User: A phenylalanine sits in a loop of my target, a FAS1 domain-containing protein from Sphingobacteriaceae. How does this helical minibinder meet it?

Target: MTGAGFTMLLALFLFAACKKSDNYYYKYTNTTQEYNGTILDYVIQHPASYDSVLVVLDRLPNLKALLNSESDSSTFFAINNRSFELAIKSLNTTRALTKKKPIYLKDVDLLELDSIMSRYVIKGAYNTSDLNGLKEGLKVRSAQYDYEMHIQYNVTDASGFTGGGQQQLIFSDPNNSIFKRYWQSINTTAVNIRTHNGVIHVLASGHDFGFNKFTKKFAH

Starting binder: QKKKKKKKKEQLQILELEEKIDKLQEKTNKLVKHFSEEEKKELQEMDEEFWDKFSKGFGGDGLEGLEARLEMQKQFFKKTKKKLKKSKKRKF

Predicted complex (target, then binder):
């Protein structure tokens, strides 16, 4: 419903020539999604979406503690369970080519898993308002290992209204390349979930977990 | 069964080509770190021109397409390396 609901309301507004759509725009731009807990608490409370994140974090106690910290703030790009399913399917399709048995999230090397997962946990709290107006987006650093990541603010169009659609971030792993065609990117489907220790932005469920590194690191 | 075996062989060849391309990309990234910020902008423009020509002329996704992409990656790496040598000579 990222653009469709907005479009229907605008069509009614245009025909009626009224100001009533102002209430919808106010509600749409409102950043009032507040969660009374840490990033980790949010993940725990939503297992239908994030149970696989918990499986990973249970194996990565330093990263788990970071997402539960009250002294440090983070931005977490939350990965839906489907994103892990896609990555595991791709991994095991590749392993089958060399007659290797399937492996799963609990089986993969901890150091490589820690490295990949750390890319989704950014040092500092970044709301969409912190990124609005930055034409080139923002270079950010992962809380562990200081990986360079990139966040681009984007507002989708809605029925010909530039900037009238849903707020969206484009989250990218440049893999140390200045050439954007090599970047691995994914959009968000929800933004600005404020927690006690930071911000959560929800990645699209079609994201293949690991920014093209999951199969490459674990197929061997 | 013969069709399945042939498809599996092709998929392995694709994986091998993709690995070669990735390794060459890593080498190029390491080379790029030696350029100034102004020179990096020039490399970005060179990259856009170089690949725009090839995307318009050849867009296949199979083995033949990957072989062409690997060859183009090699040429881009050579151009980047040559540009770095010229840049270092100008500074001395």
């Amino acid at each position: 419903m990222t653009g469709a609901g907005f479009t229907m309301l605008l069509a009614l507004f245009l025909f009626a020539a009224c100001k009533k759509s102002d209430n919808y725009y106010y509600k749409y731009t409102n950043t009032t999604q507040e969660y009374n807990g840490t990033i980790l608490d949010y993940v725990i409370q939503h297992p239908a979406s994030y149970d696989s994140v918990l499986v990973v974090l249970d194996r990565l106690p330093n990263l788990k503690a970071l997402l539960n910290s009250e002294s440090d703030s983070s931005t977490f790009f939350a990965i839906n369970n489907r994103s892990f399913e896609l990555a595991i399917k791709s991994l095991n399709t590749t392993r089958a080519l060399t007659k290797k048995k399937p492996i799963y999230l609990k089986d993969v090397d901890l150091l490589e898993l820690d490295s990949i997962m750390s890319r989704y946990v950014i040092k500092g709290a970044y709301n969409t308002s912190d990124l609005n107006g930055l034409k080139e987006g923002l270079k950010v650093r992962s809380a562990q290992y200081d990986y360079e990541m990139h966040i681009q603010y984007n507002v989708t169009d809605a029925s010909g209204f530039t900037g009238g659609g849903q707020q969206q971030l484009i989250f990218s792993d440049p893999n140390n390349s200045i050439f954007k065609r090599y970047w691995q990117s994914i959009n968000t489907t929800a933004v600005n979930i404020r927690t006690h220790n930071g911000v959560i932005h929800v990645l699209a469920s079609g994201h293949d977990f690991g920014f093209n590194k999951f199969t490459k690191k674990f197929a061997h | 069964q013969k069709k399945k075996k042939k498809k599996k062989k092709e998929q392995l060849q694709i994986l091998e080509l993709e690995e070669k391309i990735d390794k060459l990309q890593e080498k190029t990234n390491k080379l790029v770190k030696h350029f100034s910020e102004e020179e990096k902008k020039e490399l970005q423009e060179m990259d856009e021109e170089f690949w725009d020509k090839f995307s318009k002329g050849f867009g296949g996704d199979g083995l033949e397409g990957l072989e062409a992409r690997l060859e183009m990656q090699k040429q881009f790496f050579k151009k980047t390396k040559k540009k770095l040598k010229k840049s270092k000579k100008r500074k001395f």

Reply: The binder's V32, L43, D47 and F76 surround that residue, the target's F179. Nearby target residues include S177 and I178 in the loop, and R181 and Y182 in a helix. The binder's first helix also reaches the target's L97 and K216. All structures and binding outcomes here come from computation, not measurement.

User: The first step mutates the binder with K40R and F76P. K40 lies against I178, and F76 against F179. Does binding improve?

Reply: It is likely impaired, so the starting design remains the running best. Both new residues keep those partners, but F179 trades the binder's V32 for T28. Proline may distort the third helix, though neither mutation is tested alone.

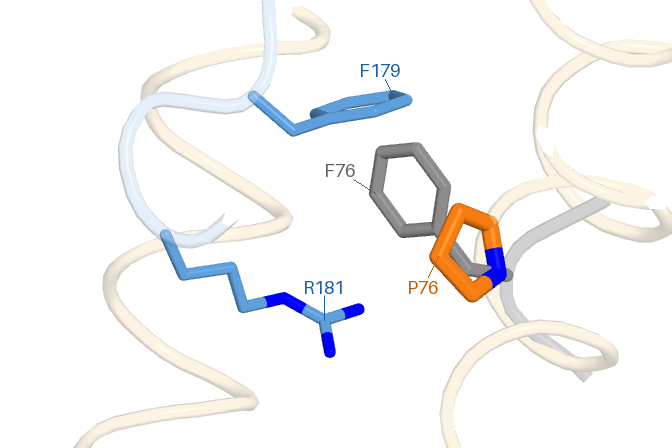
F76P near the target's F179 and R181, with the old side chain gray, the new one orange and target residues blue. In every panel, a dashed line is a polar contact in that particular model; the description keeps to bonds found in a majority of the models.

User: D22 forms a salt bridge with K216, while Q44 touches I178 and hydrogen-bonds to its backbone. Is D22P with Q44M an improvement?

Reply: No, a predicted regression. M44 still touches I178, but the salt bridge and backbone bond vanish. Losing the charge pair while putting proline in a helix plausibly outweighs new hydrogen bonds elsewhere.

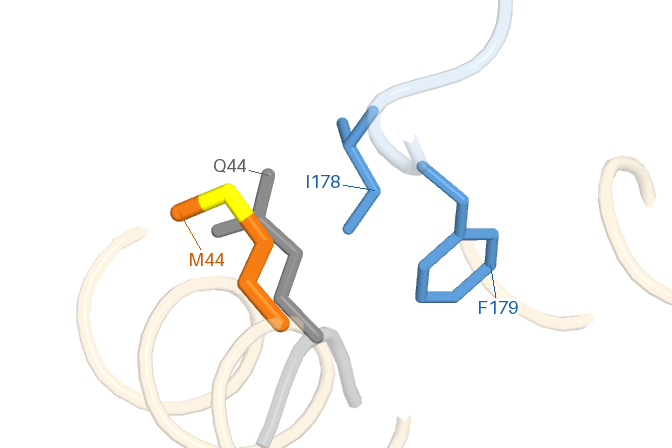
Q44M beside the target's I178 and F179.

User: Q25 rests on Y182, and F76 on F179. What do Q25S and F76Y do to affinity?

Reply: They lower it sharply in the prediction. S25 hardly reaches Y182, Y76 only grazes R181, and L43 loses F179. The nonpolar packing around F179 seems to come apart.

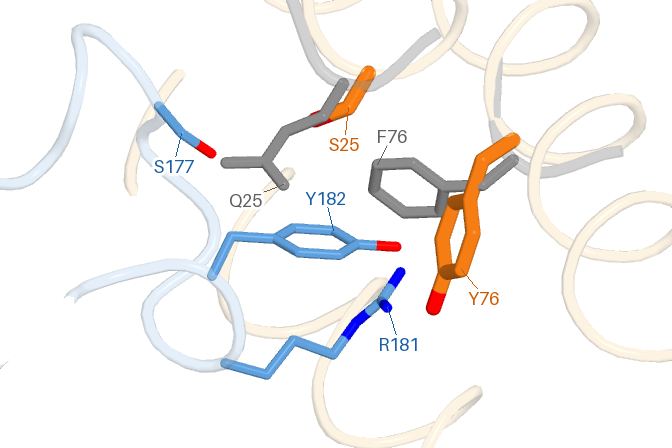
Q25S and F76Y with the target's S177, R181 and Y182.

User: Q25 meets Y182, and N29 meets S177. Do Q25W and N29Q tighten or loosen binding?

Reply: They loosen it, by the look of the model. W25 touches both F179 and Y182, and Q29 keeps S177, so the contacts don't explain the decline.

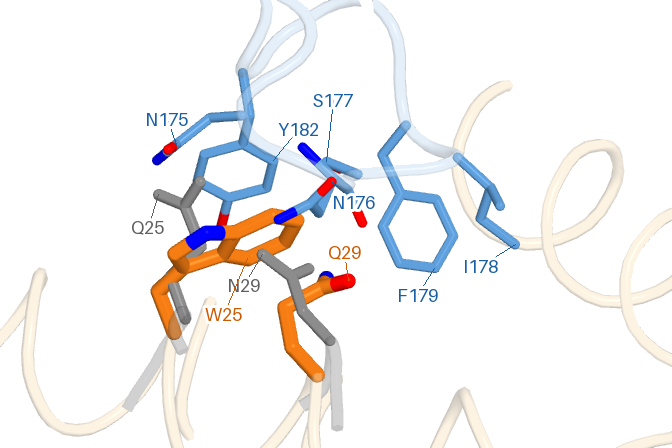
Q25W and N29Q near the target's S177, F179 and Y182.

User: K8 and Q11 both lean on L97. Is the variant with K8S and Q11A predicted to bind better?

Reply: No, it is predicted comparable, and is not kept. S8 lets go of L97 while A11 still touches it, suggesting that long side chains are dispensable here.

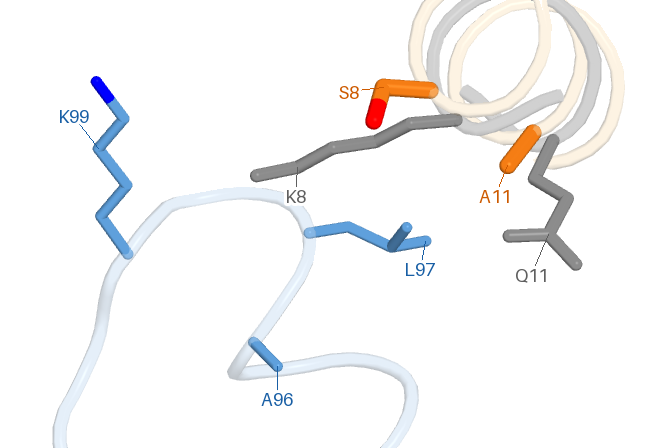
K8S and Q11A near the target's A96, L97 and K99.

User: E26 has no steady target contact, while D47 touches F179 and forms a salt bridge with R181. What is your estimate for E26D with D47E?

Reply: Binding strengthens, by this estimate, making this the running best. D26 also has no steady partner, and E47 retains F179 and the salt bridge. Glutamate's extra carbon may position the charge better, although the two mutations share the credit.

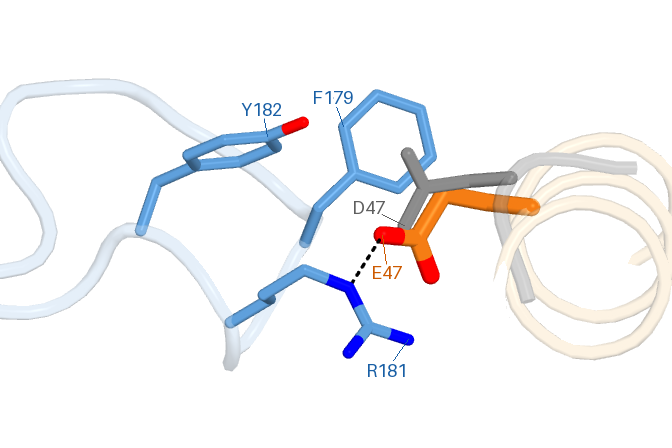
D47E with the target's F179, R181 and Y182.

User: V32 sits against I178 and F179, and E47 touches F179 and pairs with R181. Do V32Y and E47Y improve, impair or maintain binding?

Reply: They likely impair it. Y32 adds S177 and Y47 hydrogen-bonds to Y182, but position 47 loses its salt bridge and L43 loses F179. The binder's E48 pairs with R181 instead, apparently without making up for the rearrangement.

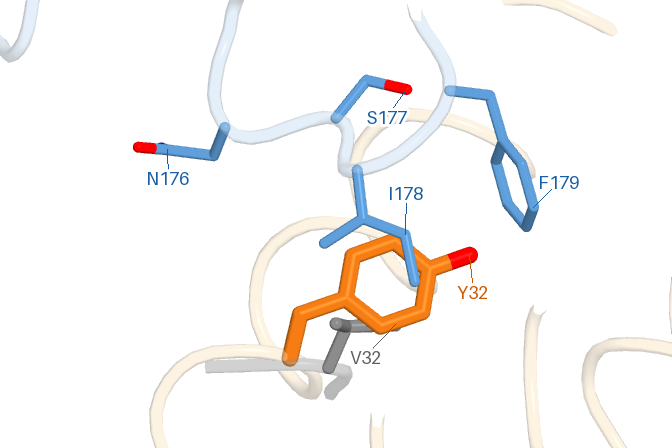
V32Y beside the target's S177, I178 and F179.

User: K89 and K91, in the third helix, make no lasting target contact. Are K89A and K91E an improvement?

Reply: No, predicted binding is neither better nor worse, and the running best stands. The replacements also stay clear of the target, which probably explains it.

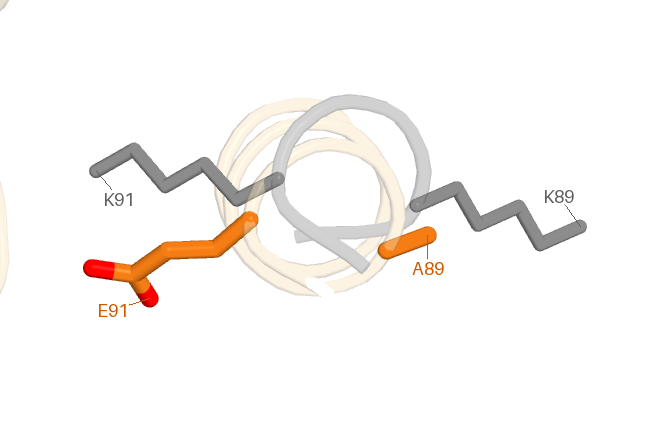
K89A and K91E, with no target residue close enough to draw.

User: Q44 bonds to the I178 backbone and now touches F179 too, while W51 lies against R181. What do Q44M and W51F do to affinity?

Reply: Nothing meaningful; modelled affinity holds steady, and neither is adopted. M44 and F51 keep the packing, so the lost backbone bond looks expendable. That points toward D22P as the trouble in the earlier pairing with Q44M.

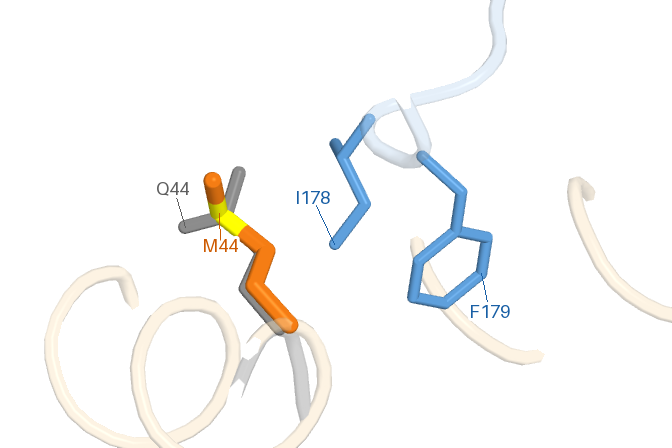
Q44M against the target's I178 and F179.

User: L12 touches L97, and W51 touches R181. With L12I and W51H, is binding tighter or looser?

Reply: Tighter, as modelled, and both mutations join the running best. I12 keeps L97, while H51 both packs against R181 and hydrogen-bonds to it. E48 gains a salt bridge to R181, and E47 a hydrogen bond to Y182. The smaller, polar ring may let this network form, though L12I could contribute.

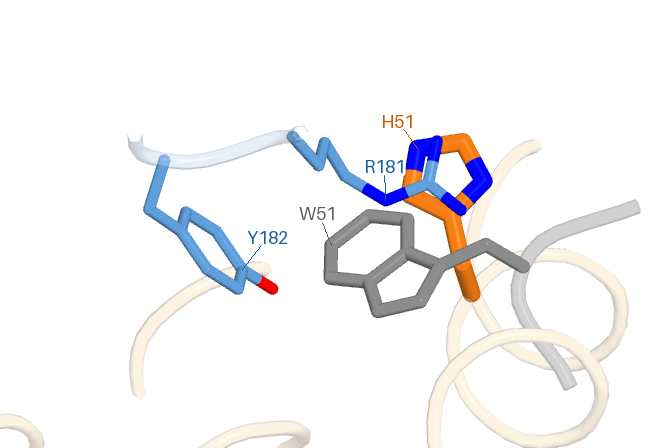
W51H near the target's R181 and Y182.

User: K41 has no steady partner, and Q44 still holds the I178 backbone and touches F179. Do K41Q and Q44I give a better predicted binder?

Reply: No, a comparable one in the prediction, so nothing is carried forward. Q41 stays free, and I44 packs against I178 and F179 without the hydrogen bond. Again, nonpolar contact seems sufficient there.

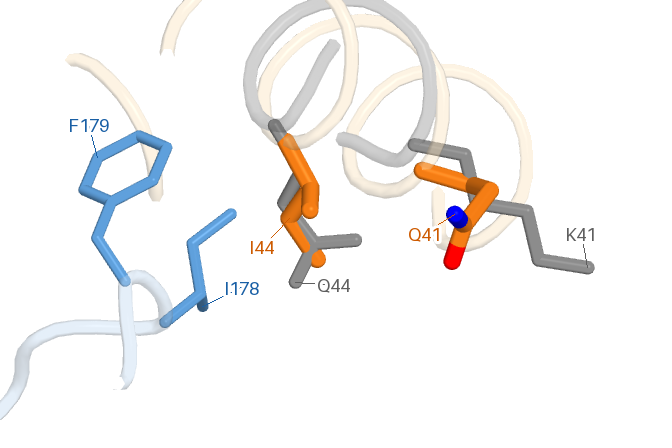
K41Q and Q44I, with the target's I178 and F179.

User: Q44 has those same loop contacts, and E48 has its salt bridge to R181. How do you rate Q44W with E48Q?

Reply: Binding weakens, by this estimate. W44 only brushes I178 and F179, and Q48 offers R181 a neutral hydrogen bond. A poorly fitting ring, the missing charge or both could be responsible.

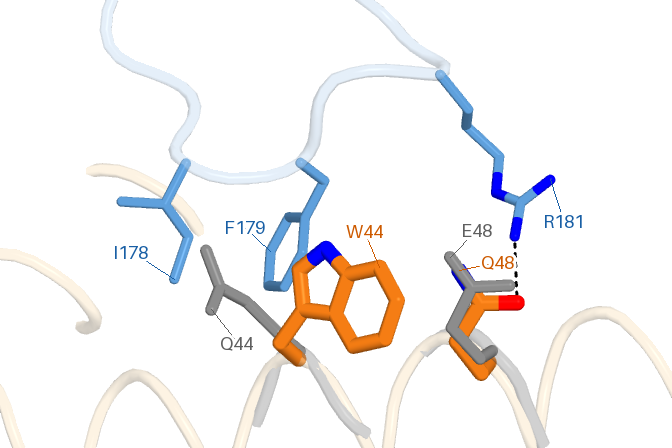
Q44W and E48Q with the target's I178, F179 and R181.

User: N29 touches S177, while E47 touches F179, pairs with R181 and bonds to Y182. Estimate the effect of N29M and E47D.

Reply: They likely impair binding severely. M29 adds contact with F179, and D47 keeps its salt bridge, but it no longer reaches Y182, and E48 loses R181. Aspartate may be too short to sustain the network, consistent with the earlier D47E step, though N29M may also cost something.

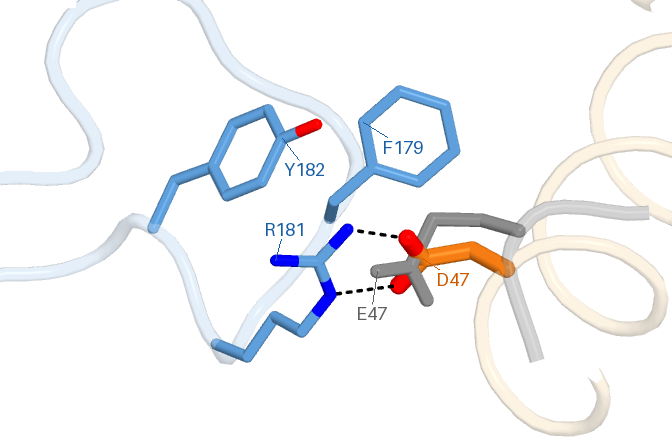
E47D with the target's F179, R181 and Y182.

User: L43 packs against F179, and E47 engages F179, R181 and Y182. Are L43Y and E47Q an improvement?

Reply: No, a large predicted regression. The model cannot place this binder reliably, so its contacts are unknown. Crowding beside F179 and removing a charge facing R181 are both plausible causes.

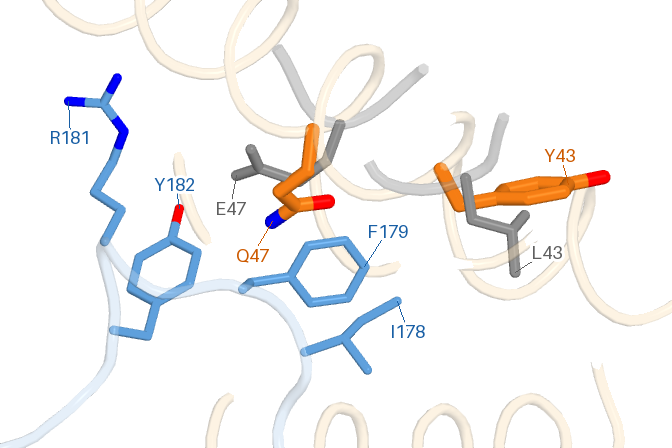
L43Y and E47Q with the target's I178, F179, R181 and Y182.

User: E48 forms a salt bridge with R181, and H51 packs against it with a hydrogen bond. What do E48L and H51S do to affinity?

Reply: They greatly lower the computed affinity. S51 preserves both kinds of contact, but L48 scarcely meets R181. The lost charge pair is the more visible suspect, though serine also offers less surface than a ring.

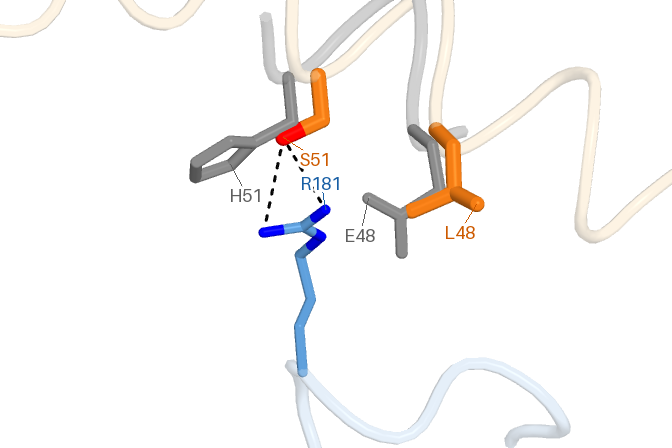
E48L and H51S around the target's R181.

User: N29 lies against S177, and F76 against F179. Do N29Q and F76W tighten or loosen binding?

Reply: They loosen it considerably, going by the prediction. Q29 gains a hydrogen bond to S177 and W76 keeps F179, yet Q44 loses F179, E47 stops packing against Y182, and E48 loses its salt bridge. The larger side chains may push the second helix out of position.

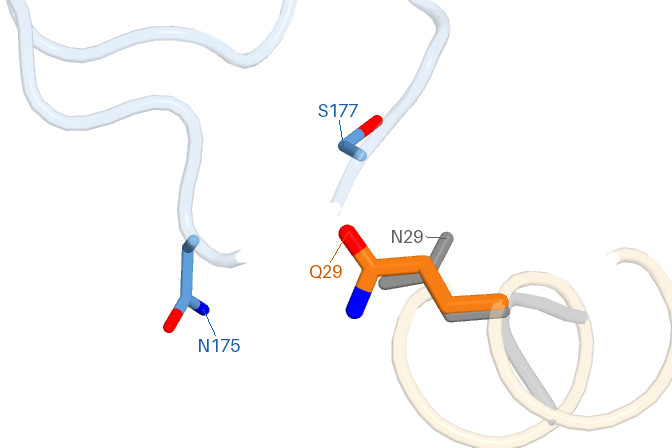
N29Q near the target's N175 and S177.

User: Which design is best overall?

Reply: The one carrying L12I, E26D, D47E and W51H. It is predicted to bind far better than the start, with a confidently modelled interface.

Final binder: QKKKKKKKKEQIQILELEEKIDKLQDKTNKLVKHFSEEEKKELQEMEEEFHDKFSKGFGGDGLEGLEARLEMQKQFFKKTKKKLKKSKKRKF

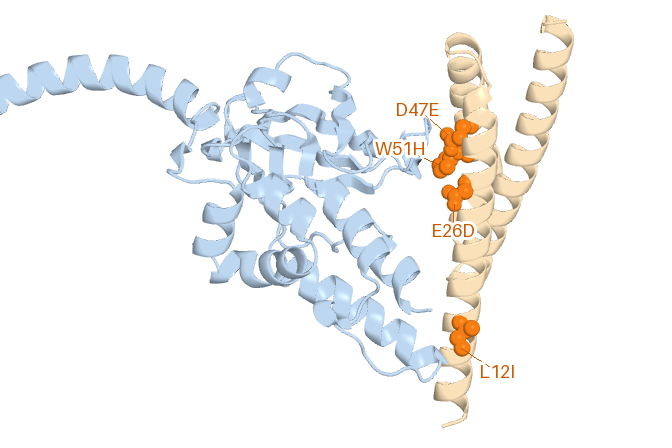
The final complex, with the target pale blue, the binder pale orange and side chains that differ from the start as orange spheres.

User: What does this target want from a binder?

Reply: The predictions favor a snug nonpolar pocket for the target's F179, built from the binder's V32, L43 and F76, with K40 against neighboring I178. Beside it, they favor polar partners for R181 and Y182: glutamates at binder positions 47 and 48, histidine at 51, and Q73 bonding to Y182. They also support keeping D22 opposite K216 and N29 against S177. Position 44 accepts glutamine, methionine or isoleucine, and positions 8 and 11 tolerate small side chains while I12 touches L97.

Mutations come in pairs throughout, so individual preferences are inferences. Still, the predictions argue against helix prolines, larger aromatics crowded around F179, longer residues at 29, shortening E47, and neutralizing either glutamate facing R181.